# An antibody Fv against a CheW-like domain

The starting design was an antibody Fv that sat across a helix and neighbouring loops of a CheW-like domain-containing protein from the Terrabacteria group. All structures and outcomes described here are a model's predictions, plausible but untested by experiment.

Target: MLALNTLRGIRVVAAPHVLDAATWPAHVTALRIAPDDIFAIEATEADAAGVASADSHSIIVDEHGFVGCWLDHQQLEHITRHIEWHAPLHRPALVQGYVAGVPAKIWLTDERSLLLCASPYAADLMERVS

Starting design: VH: QVQLQESGPGLVKPSETLSLTCTVSGFRGGMDLFHWVRQAPGKGLEWLGVINYDGDTPYNTPFTSRLTISVDTSKNQFSLKLSSVTAADTAVYYCARSNLNPMDHWGQGTLVTVSS VL: EIVLTQSPDFQSVTPKEKVTITCRASQSVSINLHWYQQKPDQSPKLLIKHASYLDSGIPSRFSGSGSGTDFTLTINSLEAEDAATYYCQQNRQFPYTFGQGTKLEIK

Co-folded model of the target and the binder:
């Protein structure tokens, strides 16, 4: 049974080459959702100090607009039946698009994966993948 | 349910190109990965490579200069070409599917013999 | 590349005995280690995924354990139909690799 919970962290918008050089503590899940945009789950503003120093136009703010849940391998297999995306070959990897027609993202790692979507889509997503 | 079937010539002359096709039925979606695995008579399993629908194709190291794996999405087929074959390439060739990991569906295999 | 070494290469076994097969990786593969069964003249069949999870339809007499570099496949009460060659396989990194195989025969 899946339950989507608020994912807390920061949103970091900066020049792509600055984000390419950014490093994160081991507990942070850093999702590169666009060339200039990272959602860093469980990060604080202090963790992005290097980005702020390297890009004076960077935007670093608290982010609470995503919900998600971690999936074991069997749960991931079930979710992938609702996806027409092309599979990445390497892990970790972020896959973005539609899951059962709902905008969503999957962060693929070797042991478990994170399913997430913007909060307004949470109920629709859960209804369609159940 | 996913089903895979290998097809191609069972006999190939030395120095020529071995060419096989795997036809996939009973599946939908692009999250599947498709692998080629071979097994020489009396020997173990040897992974050759994998392809996704974007055409990314990691190959096993000894085969990087001789192996091409490709996909035809309109026919739900993926293929293997192995150039410059020798007797050492005689094997049963399997295609297999993984849904991210591991290889959970396999074709029945096809024997390819490299002989004059 | 990651080398997987199985032990033993061959074992002759009596039905109802407990059988243990090991797989040792040359570097850590975390839990990205899987076990396949191949009966004579058949395709490989997935038994155990991610070190310890039985694939659908696999009898509960099969079990797997381990993480990192040392892995074990156990058959708790061997049946005659379990005579086969068993392979471990890692998908932690490319190229994917198989162990050399362990052949089980019935006495």
């Amino acid at each position: 049974m899946l339950a989507l919970n608020t994912l807390r962290g920061i949103r970091v918008v900066a020049a792509p080459h600055v984000l390419d050089a950014a490093t994160w503590p081991a507990h942070v899940t850093a999702l590169r959702i666009a060339p200039d945009d990272i959602f860093a789950i469980e990060a604080t503003e202090a963790d992005a100090a290097g980005v702020a120093s390297a890009d004076s136009h960077s935007i670093i703010v608290d982010e609470h607009g995503f919900v998600g849940c971690w999936l074991d391998h069997q749960q991931l297999e079930h979710i992938t039946r609702h996806i027409e995306w092309h599979a990445p070959l390497h892990r970790p990897a972020l896959v973005q698009g539609y899951v059962a027609g709902v905008p969503a993202k999957i962060w693929l790692t070797d042991e478990r994966s994170l399913l997430l979507c913007a909060s307004p889509y949470a109920a629709d997503l859960m209804e369609r993948v159940s | 349910q996913v089903q895979l079937q290998e097809s191609g010539p069972g006999l190939v002359k030395p120095s020529e190109t071995l060419s096989l096709t795997c036809t996939v039925s009973g599946f939908r979606g692009g999250m599947d990965l498709f692998h080629w695995v071979r097994q020489a008579p009396g020997k173990g399993l040897e992974w050759l490579g994998v392809i996704n629908y974007d055409g990314d194709t990691p190959y096993n190291t000894p085969f990087t200069s001789r192996l091409t794996i490709s996909v035809d999405t309109s026919k739900n087929q993926f293929s293997l070409k192995l150039s410059s074959v020798t007797a050492a390439d005689t094997a049963v060739y399997y295609c297999a599917r993984s849904n991210l990991n591991p290889m959970d569906h396999w074709g029945q295999g096809t024997l390819v013999t490299v002989s004059s | 590349e990651i080398v997987l070494t199985q032990s033993p290469d061959f074992q002759s076994v009596t039905p109802k005995e407990k059988v243990t097969i090991t797989c040792r990786a040359s570097q850590s593969v975390s839990i990205n280690l899987h076990w396949y069964q191949q009966k004579p003249d058949q395709s490989p069949k997935l038994l155990i995924k991610h070190a310890s999870y039985l694939d659908s339809g696999i009898p509960s007499r099969f079990s797997g354990s381990g993480s990192g570099t040392d892995f074990t496949l156990t058959i708790n009460s061997l049946e005659a139909e379990d005579a086969a060659t068993y392979y471990c396989q890692q998908n932690r990194q490319f190229p994917y690799t198989f162990g050399q195989g362990t052949k089980l025969e019935i006495k």

Binder residues are marked HC (heavy chain) or LC (light chain) and numbered sequentially along each chain; unmarked residues are the target's.

HC Met31 lay against Thr80, Ile83, Trp85 and Ala87, while both chains surrounded Leu89 further along that stretch. HC Leu100, LC Lys49 and LC His50 met the helix, and CDR-L1 and CDR-L3 faced the acidic Asp110 and Glu111. Each variant was built on the current lead and compared with it.

## The heavy chain at the Leu89 loop and the helix

The first variant had valine in place of HC Pro58, which rested on Leu89. Predicted affinity was much higher, and this became the current lead. Valine kept that contact, while HC Gly30 gained backbone hydrogen bonds to Thr80 and Ile83 and HC Met31 reached Val95. Removing proline's backbone constraint may have let the heavy chain settle differently.

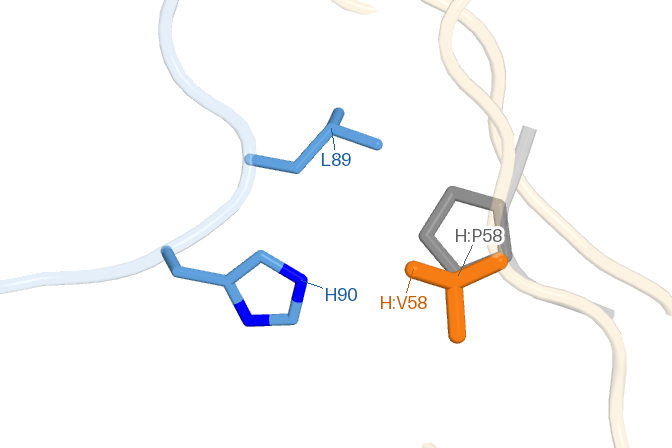
Valine (orange) in place of HC Pro58 (gray), with target Leu89 and His90 in blue. In every panel, a dashed line is a polar contact in that particular model; a bond that most other predictions lack is treated as absent in the text.

Next came histidine in place of HC Gly29, which grazed Thr80, Arg81, Ile83 and Glu84, and glutamate in place of HC Asp56, which lay on Leu89. The pair was predicted to be damaging. Histidine met Arg81 and glutamate kept Leu89, but both new backbone bonds of HC Gly30 disappeared, perhaps because the added bulk displaced CDR-H1.

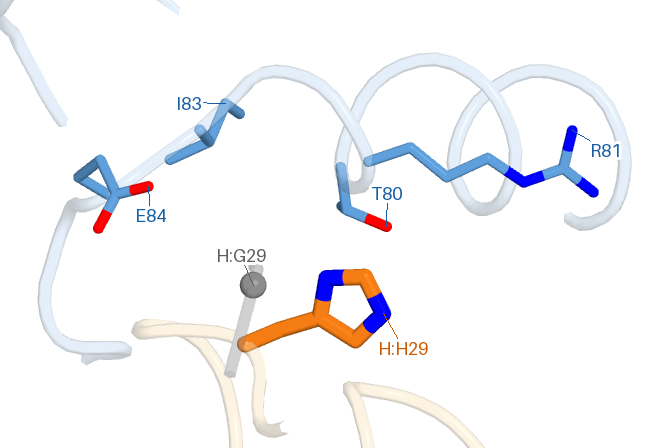
Histidine in place of HC Gly29, with target Thr80, Arg81, Ile83 and Glu84.

Glutamine in place of HC Leu100 altered a contact with Leu76 and Thr80. By the model, this variant was far less likely to bind. Glutamine retained Leu76 and hydrogen-bonded to Arg91 but lost Thr80; an amide probably suits this partly nonpolar patch poorly.

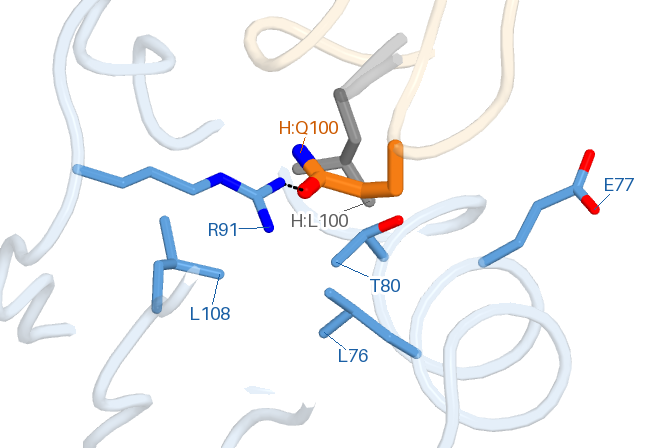
Glutamine in place of HC Leu100, with target Leu76, Glu77, Thr80, Arg91 and Leu108.

## The light-chain face and CDR-H1

Arginine went in place of LC Ser30, a hydrogen-bond partner of Glu111. Predicted affinity was much lower. Arginine formed a salt bridge with Glu111, while LC Arg92 switched from Glu111 to Asp110, so the new bridge may simply have displaced an existing one.

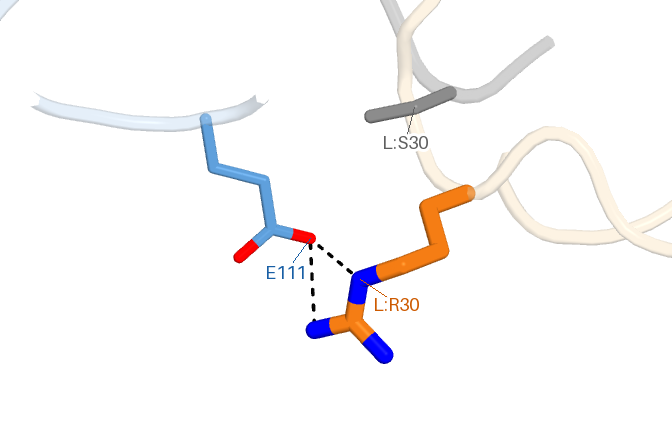
Arginine in place of LC Ser30, with target Glu111.

Tyrosine in place of HC Arg28, which brushed Glu84, was combined with threonine in place of LC His50, which leaned on His73. Together they were predicted to be severely damaging. Tyrosine found no lasting partner, and threonine stayed on His73. Either the lost charge near Glu84 or the lost ring could be responsible.

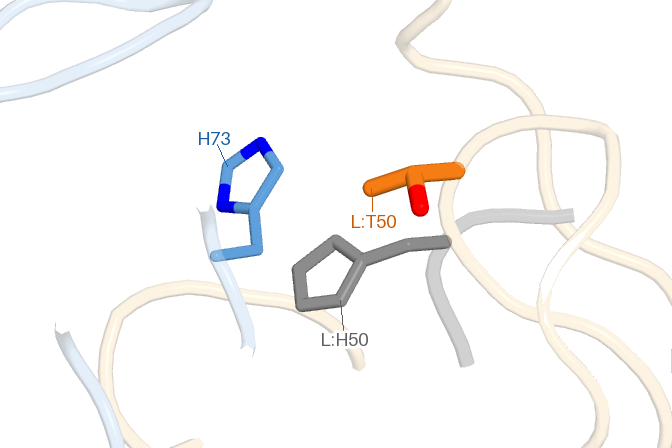
Threonine in place of LC His50, with target His73.

Another variant put alanine in place of HC Gly29, near the helix end, and serine in place of LC Tyr53, which touched Gln74. The model rated it less likely to bind. Alanine only skimmed Thr80 and Ile83, and serine lost Gln74. As with histidine, HC Gly30 gave up its bonds to Thr80 and Ile83, suggesting a need for glycine next door, though neither variant isolated this.

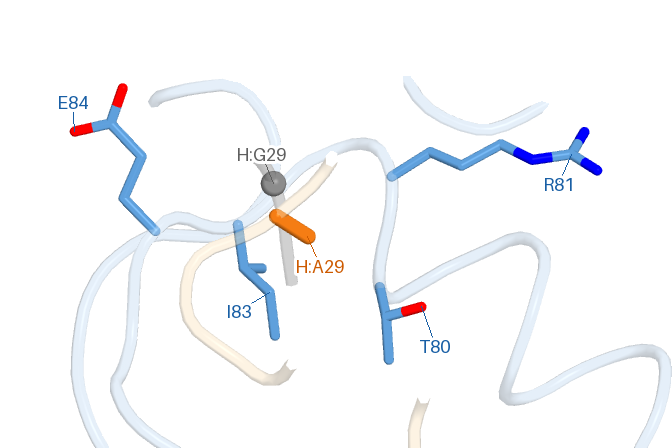
Alanine in place of HC Gly29, with target Thr80, Arg81, Ile83 and Glu84.

Threonine in place of HC Leu33, which covered Ala87 and Leu89, came with arginine in place of LC Asn32, loosely beside His73 and Asp110. Predicted affinity was lower. Threonine hardly reached leucine's partners; arginine bonded to the Asp110 backbone but approached the positive Arg91. Weaker packing and repulsion could each have contributed.

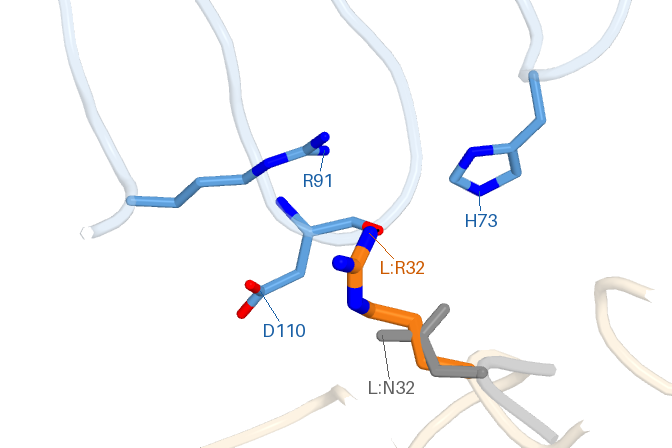
Arginine in place of LC Asn32, with target His73, Arg91 and Asp110.

Glutamate was then tried in place of HC Gly30, whose backbone bonded to Thr80, Ile83 and Trp85. The mutation was predicted to be highly damaging. Glutamate touched Glu84 and hydrogen-bonded to His86, but the backbone bonds were gone. Glycine probably permits a close approach that this side chain prevents.

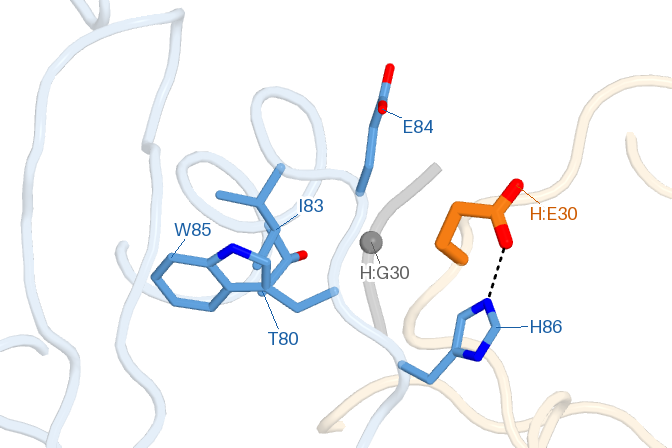
Glutamate in place of HC Gly30, with target Thr80, Ile83, Glu84, Trp85 and His86.

## Around His73 and Arg91

Tyrosine in place of LC His50, on His73, was paired with glycine in place of LC Phe94, on Leu89 and His90. Binding became far less likely, by the model. Tyrosine still met His73, whereas glycine held no steady contact. The missing aromatic cover is the simpler explanation, although the bulkier tyrosine may share the blame.

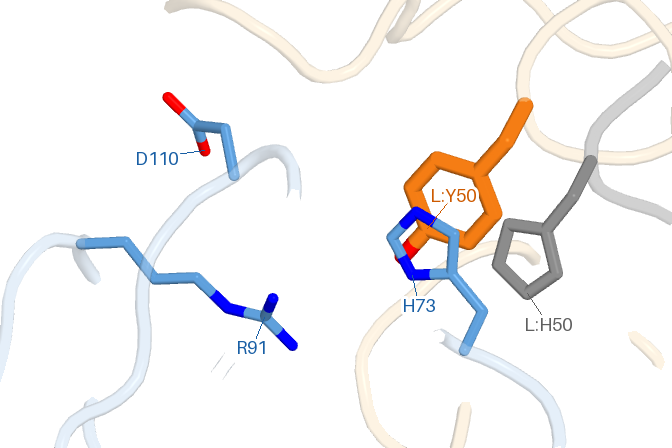
Tyrosine in place of LC His50, with target His73, Arg91 and Asp110.

Glutamate in place of HC Asn101 and glutamine in place of LC His50 changed two neighbours of His73, the first only marginally in contact. Predicted affinity fell steeply. Both new side chains met His73, but glutamate also pressed against Glu77, where like charges plausibly repelled.

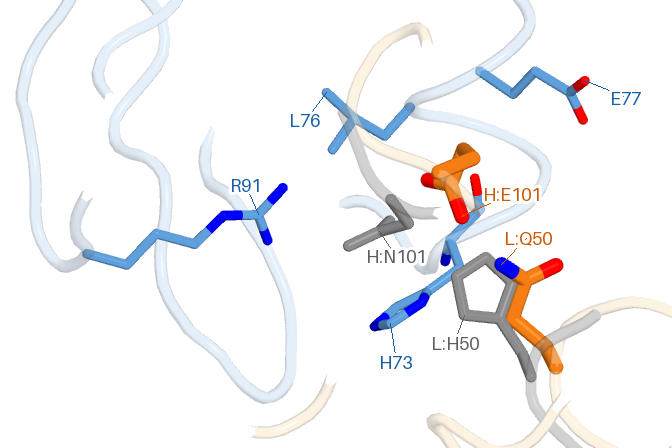
Glutamate in place of HC Asn101 and glutamine in place of LC His50, with target His73, Leu76, Glu77 and Arg91.

Tryptophan in place of HC Leu100 revisited the contact with Leu76 and Thr80. It was predicted to be very damaging. The ring reached Leu76, Arg91 and Leu108 but, like glutamine, left Thr80. Shape therefore seems to matter here as well as hydrophobicity.

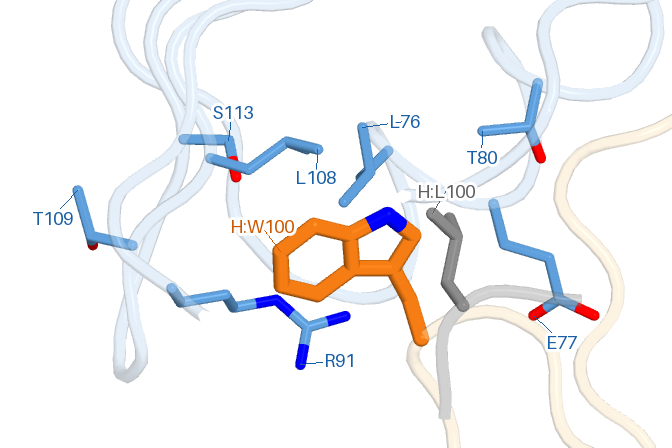
Tryptophan in place of HC Leu100, with target residues including Leu76, Thr80, Arg91 and Leu108.

## From His86 to Arg91, and the helix edge

Phenylalanine in place of HC Asp32, which grazed Ala87, accompanied leucine in place of HC Tyr53, which had no stable contact in the current lead. The combination was predicted to be advantageous, and both mutations were carried forward. Phenylalanine remained peripheral, while leucine settled on His86. That fit may have helped, but tyrosine had also touched His86 in several poorer variants, so contacts alone do not explain the gain.

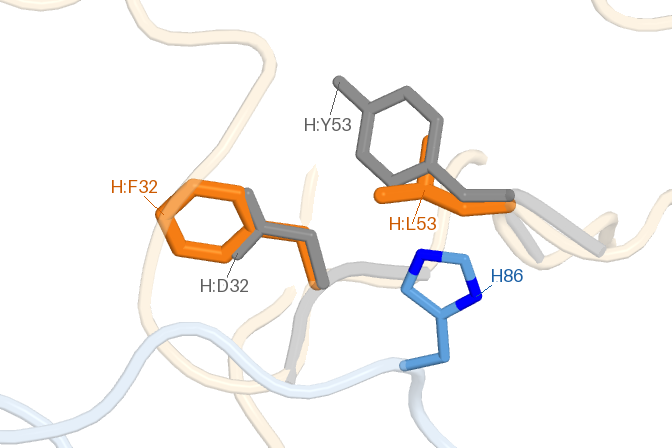
Phenylalanine in place of HC Asp32 and leucine in place of HC Tyr53, with target His86.

Threonine went in place of LC Tyr53, the partner of Gln74. Predicted affinity was essentially unchanged, and the current lead stood. Threonine made no persistent contact, implying that the Gln74 interaction contributed little.

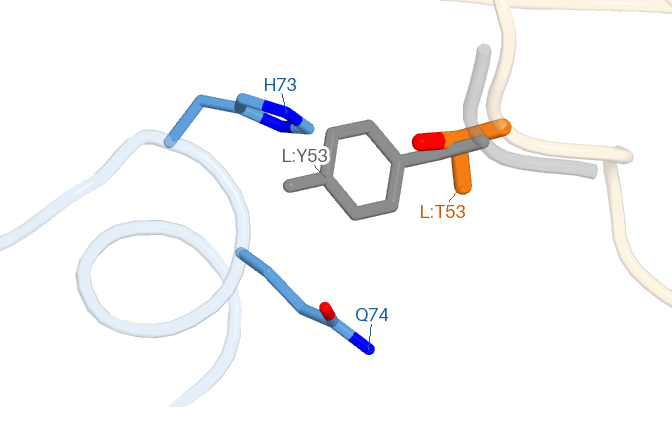
Threonine in place of LC Tyr53, with target His73 and Gln74.

Aspartate in place of HC Asn101, now brushing Glu77, came with tyrosine in place of LC Phe94, on Leu89 and His90. By the model this variant was more likely to bind, and it became the current lead. Aspartate formed a salt bridge with Arg91, where the longer glutamate had instead met Glu77. Tyrosine preserved the ring contacts and added a hydrogen bond to the Leu89 backbone. Either or both could account for the gain.

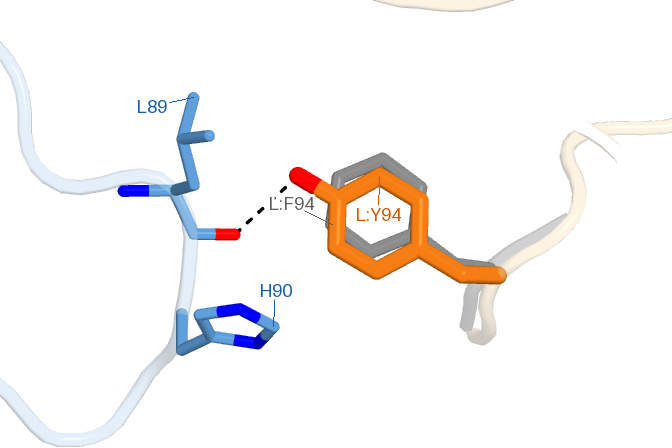
Tyrosine in place of LC Phe94, with target Leu89 and His90.

Serine in place of HC Val58, on Leu89, was combined with glutamine in place of LC His50, which now both touched and hydrogen-bonded to His73. The pair was predicted to be tolerated, without a clear gain, and was not kept. Serine scarcely reached Leu89; glutamine stayed against His73 without the bond. Unless the effects cancelled, valine's earlier benefit probably came from removing proline, and glutamate was the likelier culprit in the earlier pair containing this glutamine.

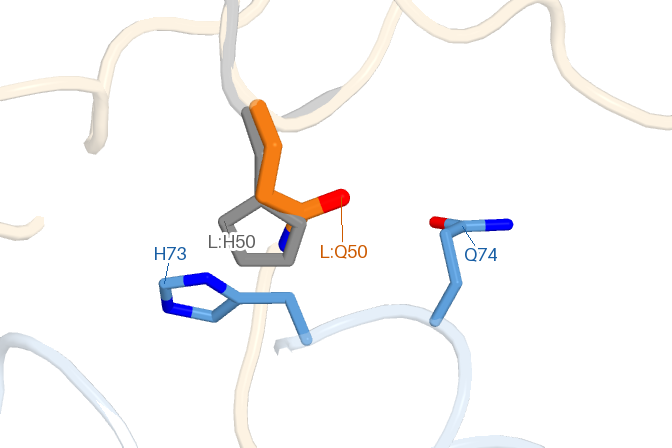
Glutamine in place of LC His50, with target His73 and Gln74.

## The whole interface

The best design carried HC Phe32, HC Leu53, HC Val58, HC Asp101 and LC Tyr94. Its interface was confidently modelled, and its predicted affinity was much higher than that of the start.

Final design: VH: QVQLQESGPGLVKPSETLSLTCTVSGFRGGMFLFHWVRQAPGKGLEWLGVINLDGDTVYNTPFTSRLTISVDTSKNQFSLKLSSVTAADTAVYYCARSNLDPMDHWGQGTLVTVSS VL: EIVLTQSPDFQSVTPKEKVTITCRASQSVSINLHWYQQKPDQSPKLLIKHASYLDSGIPSRFSGSGSGTDFTLTINSLEAEDAATYYCQQNRQYPYTFGQGTKLEIK

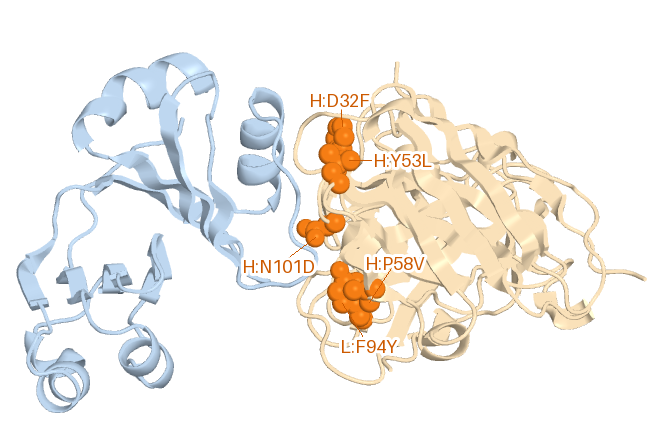
The final complex, with the target pale blue, the binder pale orange and side chains that differ from the start as orange spheres.

The predictions favor a binder that lays CDR-H1 backbone against Ile83 and Trp85, keeping HC Gly29 and HC Gly30 beside the packed HC Met31. They favor nonpolar cover for Leu89, including HC Leu33 and an aromatic ring at LC 94, with valine or serine over proline at HC 58. Leucine was preferred at HC 100, although it held no firm contact in the final model. Leucine at HC 53 against His86 and a short acid at HC 101 facing Arg91 also look useful, each on the evidence of a paired mutation.

By the same predictions, the things to avoid are side chains on those CDR-H1 glycines, a polar or oversized residue at HC 100, an acid that reaches Glu77, and an arginine at LC 30 competing with LC Arg92 for Glu111.